# Nanobody mutations at the interface with the YdaS antitoxin

Target, the YdaS antitoxin of the *Novosphingobium* YdaST toxin-antitoxin system: MRMDHQTIITDLGGIRALARKLGHNSHTTVQAWFDRNRIPLDRWEEVLGAAKNEGSALSVSDLLPQELRDAAA

Starting nanobody (VHH): QVQLVQSGGGLVQAGGSLRLSCAASVRVSSLLMVGWYRQAPGKQRELVADIDIVGTLNYADSGKGRFTISRDNAKNTVYLQMNRLKPEDTAVYYCHALARRGSLEFAWGQGTQVTVSS

Here is the predicted structure of the unmutated complex.
């Protein structure tokens, strides 16, 4: 199970496509998440919402660091 | 619904210290991840620090070396100790959490103003 946020962004169509799905005026916020390999926790809800709207099975567990997935179970 | 109640903000002179608190208002099994964020007028909300239930820490550059995040799992409370405050730290500070109360829930604190005067 991967926690790599760069891969999640890529799977959701890449930086610019995800920014459009989130309603951002530009790609720069998602670019920063990608460069840092870290979507801030306060943005997880909107990313999960965008993923659900396109039929993705992305879940909170996919965003969690591996060490927390056992604690979340 | 899980709610987070914040306290500890206010007005302080540059060089001073404040300790912010963020506590669950109802019983939760755990706070898996908690972060502090801040938003100054005209700026986007930015991460300050976060901590997870196993103790992993992450600090943004703006407060690194001056700010310390910590947690008390018995009280379901997370703290942000802010030392050597600068006028640039003036903002509304928010806590945000992923909590477990049966299922996983997201929650926001109400926000607290921190004002640092020179």
């Amino acid at each position: 199970m991967r926690m790599d946020h760069q891969t999640i962004i890529t799977d959701l169509g890449g930086i610019r496509a995800l920014a459009r799905k989130l309603g951002h005026n530009s790609h720069t916020t998602v670019q920063a998440w990608f460069d840092r390999n870290r979507i801030p926790l306060d943005r997880w809800e909107e990313v999960l919402g965008a993923a659900k709207n396109e039929g993705s099975a992305l879940s909170v567990s996919d965003l969690l660091p591996q060490e927390l997935r056992d604690a979340a179970a | 619904q899980v709610q987070l109640v914040q306290s500890g903000g206010g007005l302080v002179q540059a060089g001073g210290s404040l300790r912010l608190s963020c506590a669950a208002s109802v019983r939760v099994s755990s706070l898996l991840m908690v972060g502090w964020y801040r938003q100054a007028p005209g700026k986007q909300r930015e991460l300050v620090a976060d901590i997870d239930i196993v103790g992993t820490l992450n600090y943004a550059d703006s407060g690194k070396g001056r700010f310390t995040i910590s947690r008390d799992n018995a009280k379901n409370t997370v703290y942000l100790q802010m030392n050597r405050l600068k006028p640039e730290d003036t903002a509304v500070y928010y806590c945000h959490a992923l909590a477990r109360r049966g299922s996983l829930e997201f929650a926001w604190g109400q926000g607290t103003q921190v004002t640092v005067s020179s």

The target site combined a largely hydrophobic patch (Leu41, Trp44, Val60, Leu64, Leu68, Ala71 and Ala72) with charged residues, including Arg2, Arg38, Asp42, Glu45 and Glu67. Initially, the binder's CDR3 covered much of the patch, CDR2 lay by Arg38 and Leu68, and the framework met Asp42. Residues are numbered sequentially along each chain, without an antibody numbering scheme.

All complexes were modeled, so every structure and binding outcome is a prediction rather than a measurement. Each trial mutated the binder of the working design, the best so far, and was compared with it.

## CDR2 and CDR3 across the site

In trial 1, p.Ile53Phe with p.Leu98Phe ranked far lower. Binder Ile53 in CDR2 had grazed target Leu68, while Leu98 in CDR3 had rested on target Val60. The variant could not be placed reliably, leaving crowding by the new rings as only a possible explanation.

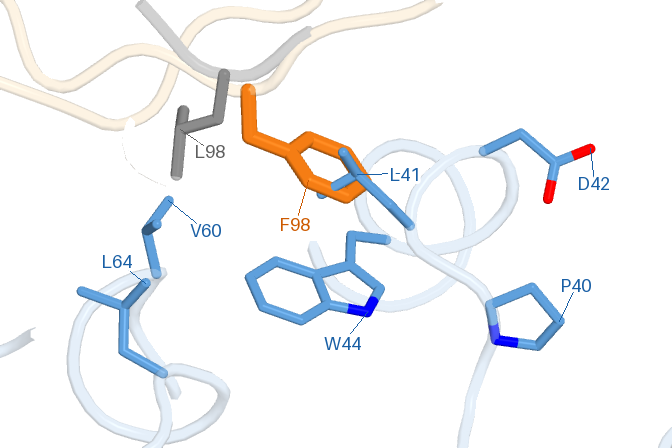
The p.Leu98Phe variant laid onto the earlier pose near target Leu41, Trp44, Val60 and Leu64, with the old side chain gray, the new one orange and target residues blue. The close-ups each come from a single predicted structure, whose polar contacts are dashed; the text goes by what most predictions agree on, which may be fewer bonds.

Trial 2 combined p.Thr56Leu with p.Phe106Ile and was far inferior by the score. Binder Phe106 in CDR3 had spanned target Trp44, Glu45, Leu48 and Val60. In an altered pose, Ile106 met Ala71 and Ala72 instead, and CDR2 position 56 moved from the edge of target Glu67 to skim Lys52, Ala57 and Leu58. Losing the broad ring may have removed an anchor.

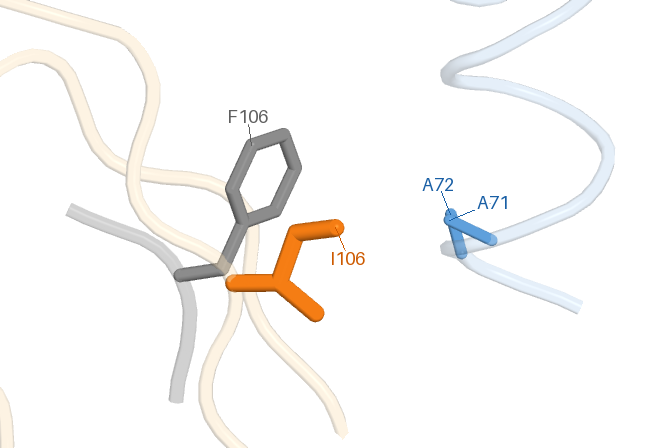
The p.Phe106Ile mutation near target Ala71 and Ala72, with the old binder laid onto the new pose.

In trial 3, p.Asp52Glu and p.Thr56Phe came out ahead in the prediction. Binder Asp52 in CDR2 had touched target Leu68 but lay near the like-charged Glu67. Glu52, one methylene longer, kept the Leu68 contact and formed salt bridges with target Arg2 and Arg38. Phe56 also lay against Arg2, a pairing that suits an aromatic ring.

These gains apparently outweighed the loss of binder Asn58's contact with Arg38 and of hydrogen bonds from binder Tyr37 and Arg100 to the backbone of target Asp42 and Ala73, respectively. Neither mutation could be credited alone, and both entered the working design.

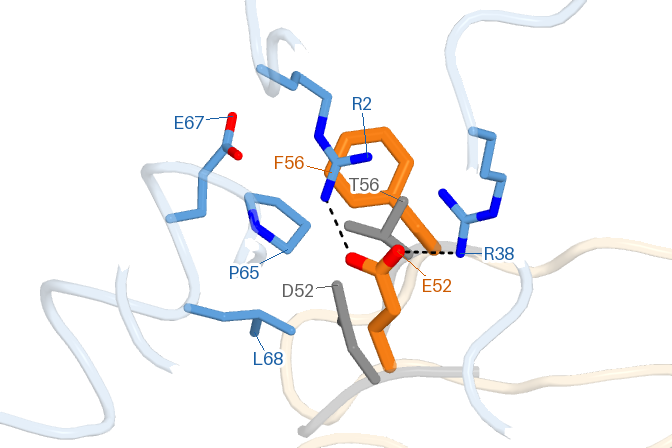
The p.Asp52Glu and p.Thr56Phe mutations with target Arg2, Arg38, Glu67 and Leu68.

## The arginine edge and the hydrophobic patch

Trial 4 introduced p.Glu52Pro and p.Leu104Pro, a pair predicted to be very harmful. Binder Pro52 touched target Met1 but gave up both salt bridges, and Phe56 lost Arg2. In CDR3, Pro104 still met target Val60, as leucine had. Gains elsewhere, including Tyr37's restored hydrogen bond, did not compensate, perhaps because of the missing charge or the prolines' backbone constraints.

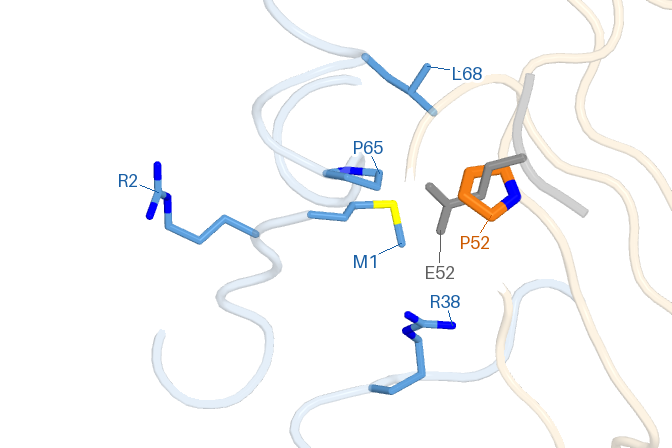
The p.Glu52Pro mutation with target Met1, Arg2, Arg38 and Leu68.

With p.Glu52Ile and p.Leu98Met, trial 5 fell far behind in the prediction. Binder Leu98 had been nestled among target Leu41, Trp44, Val60 and Leu64. No dependable binding arrangement emerged. Isoleucine could not replace the salt bridges of Glu52, and the more flexible methionine may have suited the patch less well.

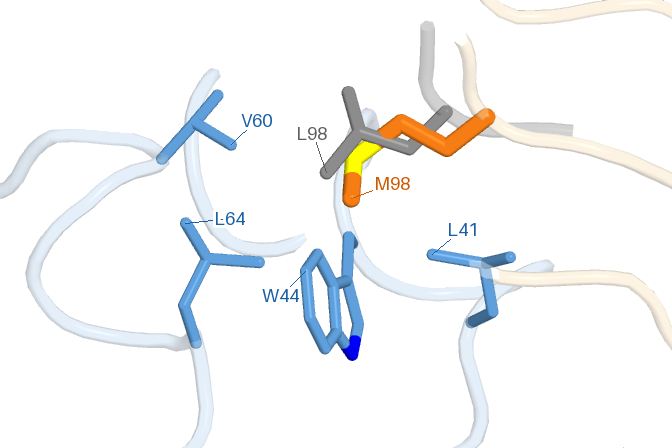
The p.Leu98Met mutation with target Leu41, Trp44, Val60 and Leu64.

Trial 6, p.Asp50Leu with p.Leu98Phe, ranked much lower. Binder Asp50 in CDR2 had formed a salt bridge with target Arg38, whereas Leu50 made no lasting contact. The pose changed, and Phe98 lay against target Leu64, Leu68 and Ala72, away from Leu41, Trp44 and Val60. Either the lost charge or the added bulk could have displaced the binder.

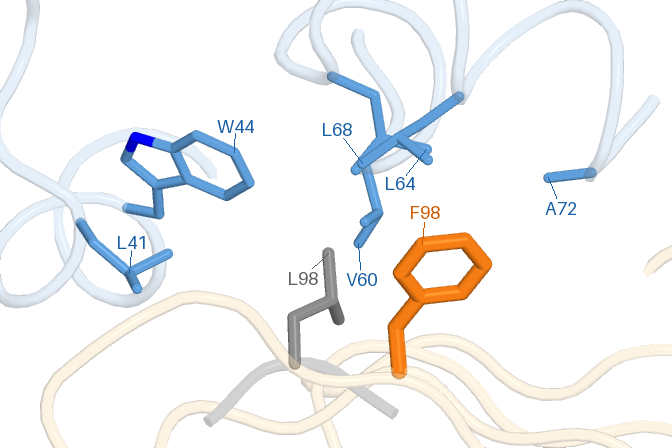
The p.Leu98Phe mutation with target Leu41, Trp44, Val60, Leu64, Leu68 and Ala72.

In trial 7, p.Leu98Phe with p.Arg100Trp was markedly inferior by the score. Binder Arg100 in CDR3 had hydrogen-bonded to the backbone of target Ala72, near the chain's end, a role for which tryptophan has less flexibility and fewer donors. The complex was too uncertain to assign new contacts. Phe98 had now accompanied large declines with different partners, suggesting that a ring fitted poorly there.

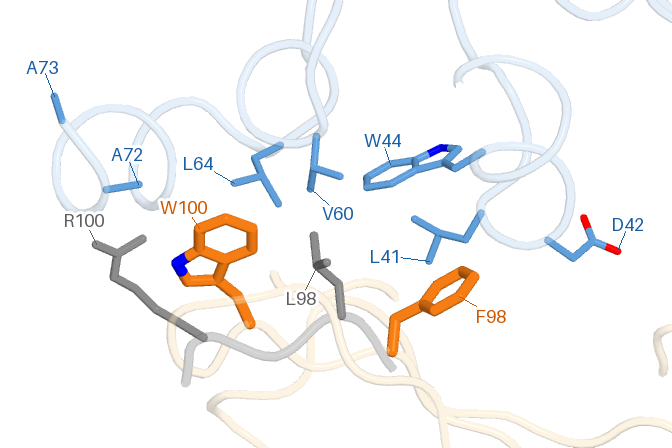
The p.Leu98Phe and p.Arg100Trp mutations with target Leu41, Trp44, Val60, Ala72 and Ala73.

## Positions facing Leu68 and Trp44

The prediction put trial 8, p.Ile53Leu with p.Phe106Gly, far behind. Glycine removed the binder ring that had covered target Trp44, Glu45, Leu48 and Val60, and held no stable contact itself. The binder adopted another pose, in which Leu53 met target Glu45, away from the isoleucine's place near Leu68.

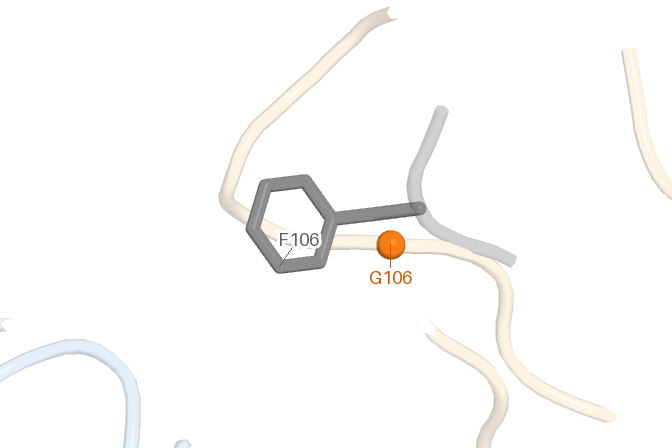
The p.Phe106Gly mutation, with the old binder laid onto the new pose and no target residue close enough to draw.

Trial 9 paired p.Ile53Leu with p.Val54Gly and ranked higher. Binder Leu53 only brushed target Leu68 and Ala71. Val54 in CDR2 had pressed against target Glu67 and Leu68, whereas Gly54 just skimmed Leu68. Elsewhere, binder Asn58 regained target Arg38 and Arg100 regained its hydrogen bond to Ala73, although Met33 lost Leu68 and Phe106 lost Leu48.

The local contacts did not explain the gain, but a smaller, more flexible residue at 54 may have let the loop settle. The result also pointed to Gly106 as the likelier cause of the decline in trial 8. Both new mutations were carried into the working design.

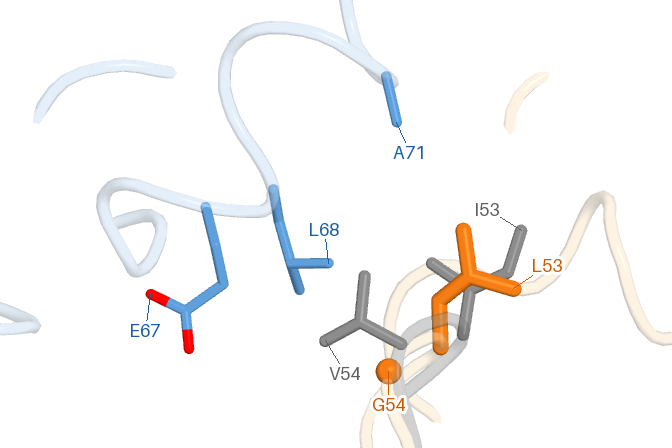
The p.Val54Gly and p.Ile53Leu mutations with target Glu67, Leu68 and Ala71.

## Side chains against Arg2, Arg38 and Val60

In trial 10, p.Phe56Thr and p.Leu98Ile were together predicted to be strongly harmful, and the binder's position was unresolved. The first removed the ring lying against target Arg2. The second moved the branch point of the side chain contacting target Leu41, Trp44 and Val60. Because Thr56 had allowed a defined pose in the starting design, the shape of residue 98 may have mattered.

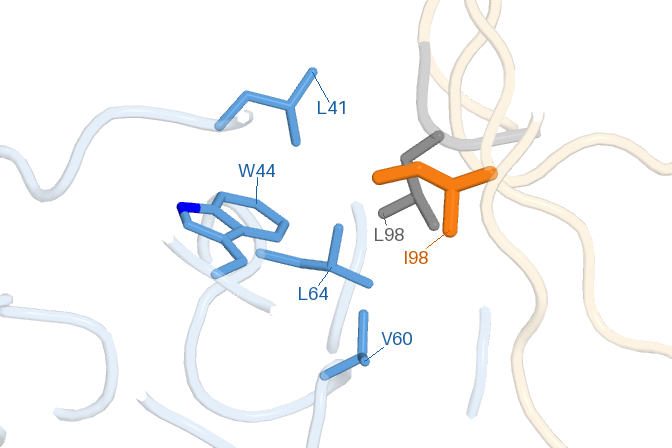
The p.Leu98Ile mutation with target Leu41, Trp44, Val60 and Leu64.

Trial 11 carried p.Asn58Thr and p.Phe106Leu and ranked far below the working design. In CDR2, Thr58 only grazed target Arg38, which asparagine had contacted more fully. Binder Leu106 kept target Leu41 and Glu45 but lost Trp44 and Val60, suggesting that an aliphatic side chain could not cover the same surface. Tyr37 recovered its hydrogen bond to Asp42 without offsetting the losses.

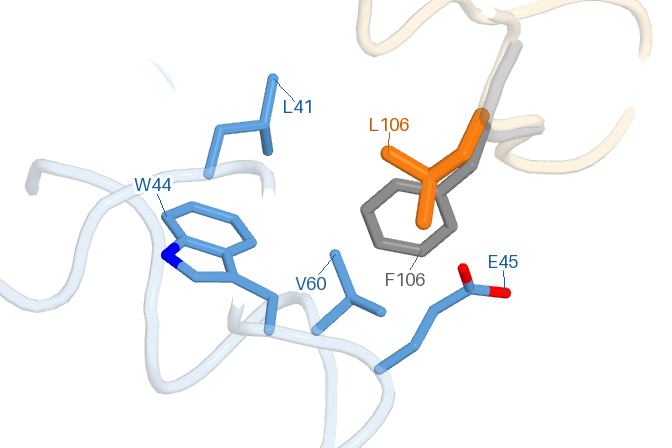
The p.Phe106Leu mutation with target Leu41, Trp44, Glu45 and Val60.

By the score, trial 12, p.Phe56Asp with p.Phe106His, was greatly inferior. The binder lost its phenyl rings against target Arg2 and the Trp44 patch, and no credible pose was found. Aspartate could in principle pair with arginine, but any such benefit was not evident. Histidine was perhaps too small and polar for the patch.

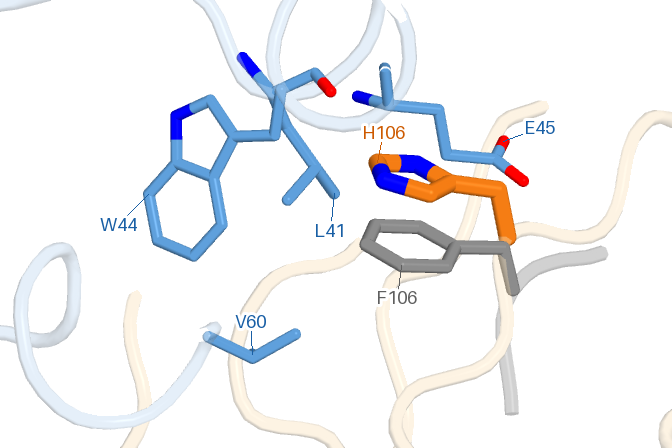
The p.Phe106His variant laid onto the earlier pose near target Leu41, Trp44, Glu45 and Val60.

Trial 13, p.Leu98Trp with p.Leu104Tyr, came out far behind in the prediction. Both binder leucines had touched target Val60, with Leu98 also reaching Leu41 and Trp44, and Leu104 reaching Ala72. The variant's placement was uncertain, but larger rings converging on the same surface could have overfilled it.

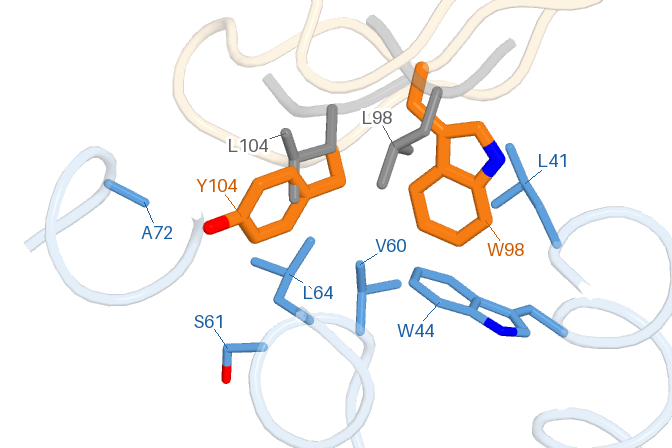
The p.Leu98Trp and p.Leu104Tyr mutations with target Leu41, Trp44, Val60 and Ala72.

A much lower rank followed p.Phe56Thr with p.Phe106Ala in trial 14. The smaller binder side chains presumably left target Arg2 and the surface around Trp44 and Val60 less covered, although no trustworthy complex was available to confirm this.

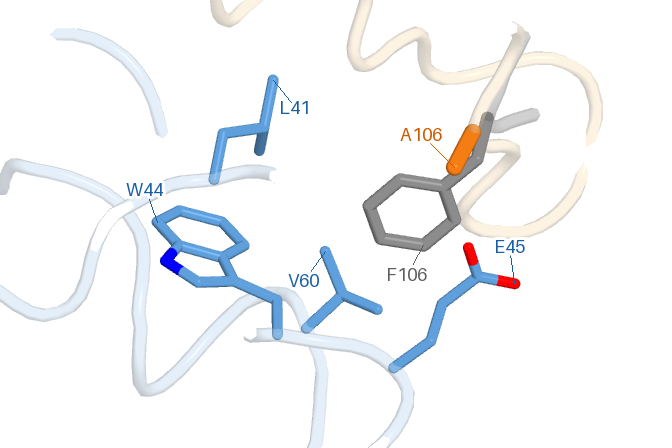
The p.Phe106Ala variant laid onto the earlier pose near target Leu41, Trp44, Glu45 and Val60.

In trial 15, p.Asp50Phe with p.Leu104Val was predicted to be highly harmful. Binder Phe50 could not form the salt bridge with target Arg38, and Val104 offered less reach toward target Val60 and Ala72. The binder had no well-defined position, so new contacts remained unknown.

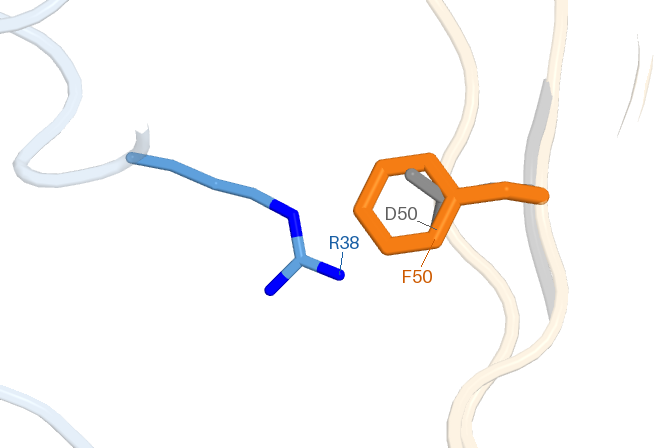
The p.Asp50Phe variant laid onto the earlier pose near target Arg38.

Trial 16 combined p.Glu52Ser with p.Gly54Leu and ranked lower. Binder Ser52 lost the salt bridges to target Arg2 and Arg38 and only brushed Met1 and Leu68. Leu54 lay against target Glu67 and Leu68, binder Met33 regained Leu68, and Phe56 added Met1. These contacts, and the removal of a like charge near Glu67, apparently did not make up for the salt bridges, though bulk at 54 may also have been a cost.

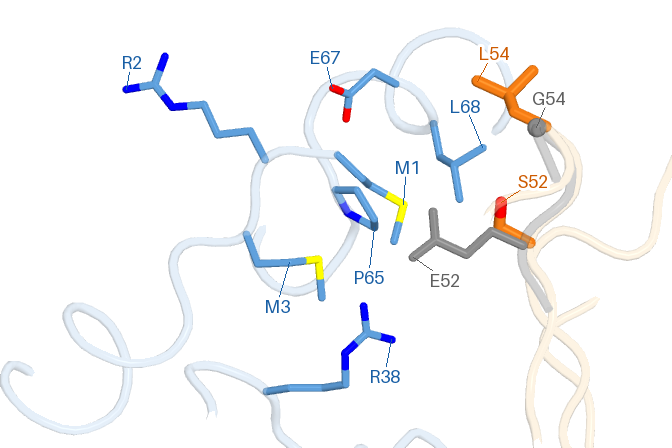
The p.Glu52Ser and p.Gly54Leu mutations with target Met1, Arg2, Arg38, Glu67 and Leu68.

## The interface as a whole

The best design came from trial 9 and carried p.Asp52Glu, p.Ile53Leu, p.Val54Gly and p.Thr56Phe, all in CDR2. It ranked far higher than the starting nanobody, and its interface was predicted with confidence.

Final nanobody: QVQLVQSGGGLVQAGGSLRLSCAASVRVSSLLMVGWYRQAPGKQRELVADIELGGFLNYADSGKGRFTISRDNAKNTVYLQMNRLKPEDTAVYYCHALARRGSLEFAWGQGTQVTVSS

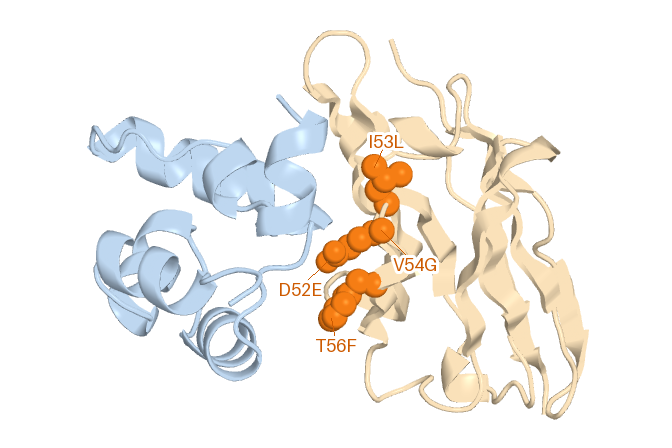
The final complex, with the target pale blue, the binder pale orange and side chains that differ from the start shown as orange spheres.

Because mutations came in pairs, preferences at single positions remained inferences. On the target's hydrophobic patch around Leu41, Trp44 and Val60, the predictions favored binder Leu98 and Phe106, with Leu104 alongside. Every variant that replaced one of these ranked far lower, even with a similar side chain.

At target Arg2 and Arg38, the predictions favored acidic binder residues, Asp50 and the longer Glu52, together with Phe56 against Arg2 and Asn58 against Arg38. Near target Glu67 and Leu68, they favored Gly54 accompanied by Leu53. Binder Arg100 held the target's C-terminal backbone, while the unmutated Tyr37, Arg45, His96 and Trp108 surrounded target Asp42. The predictions argued against larger rings at 98, smaller or more polar side chains at 106, and loss of negative charge at 50 or 52.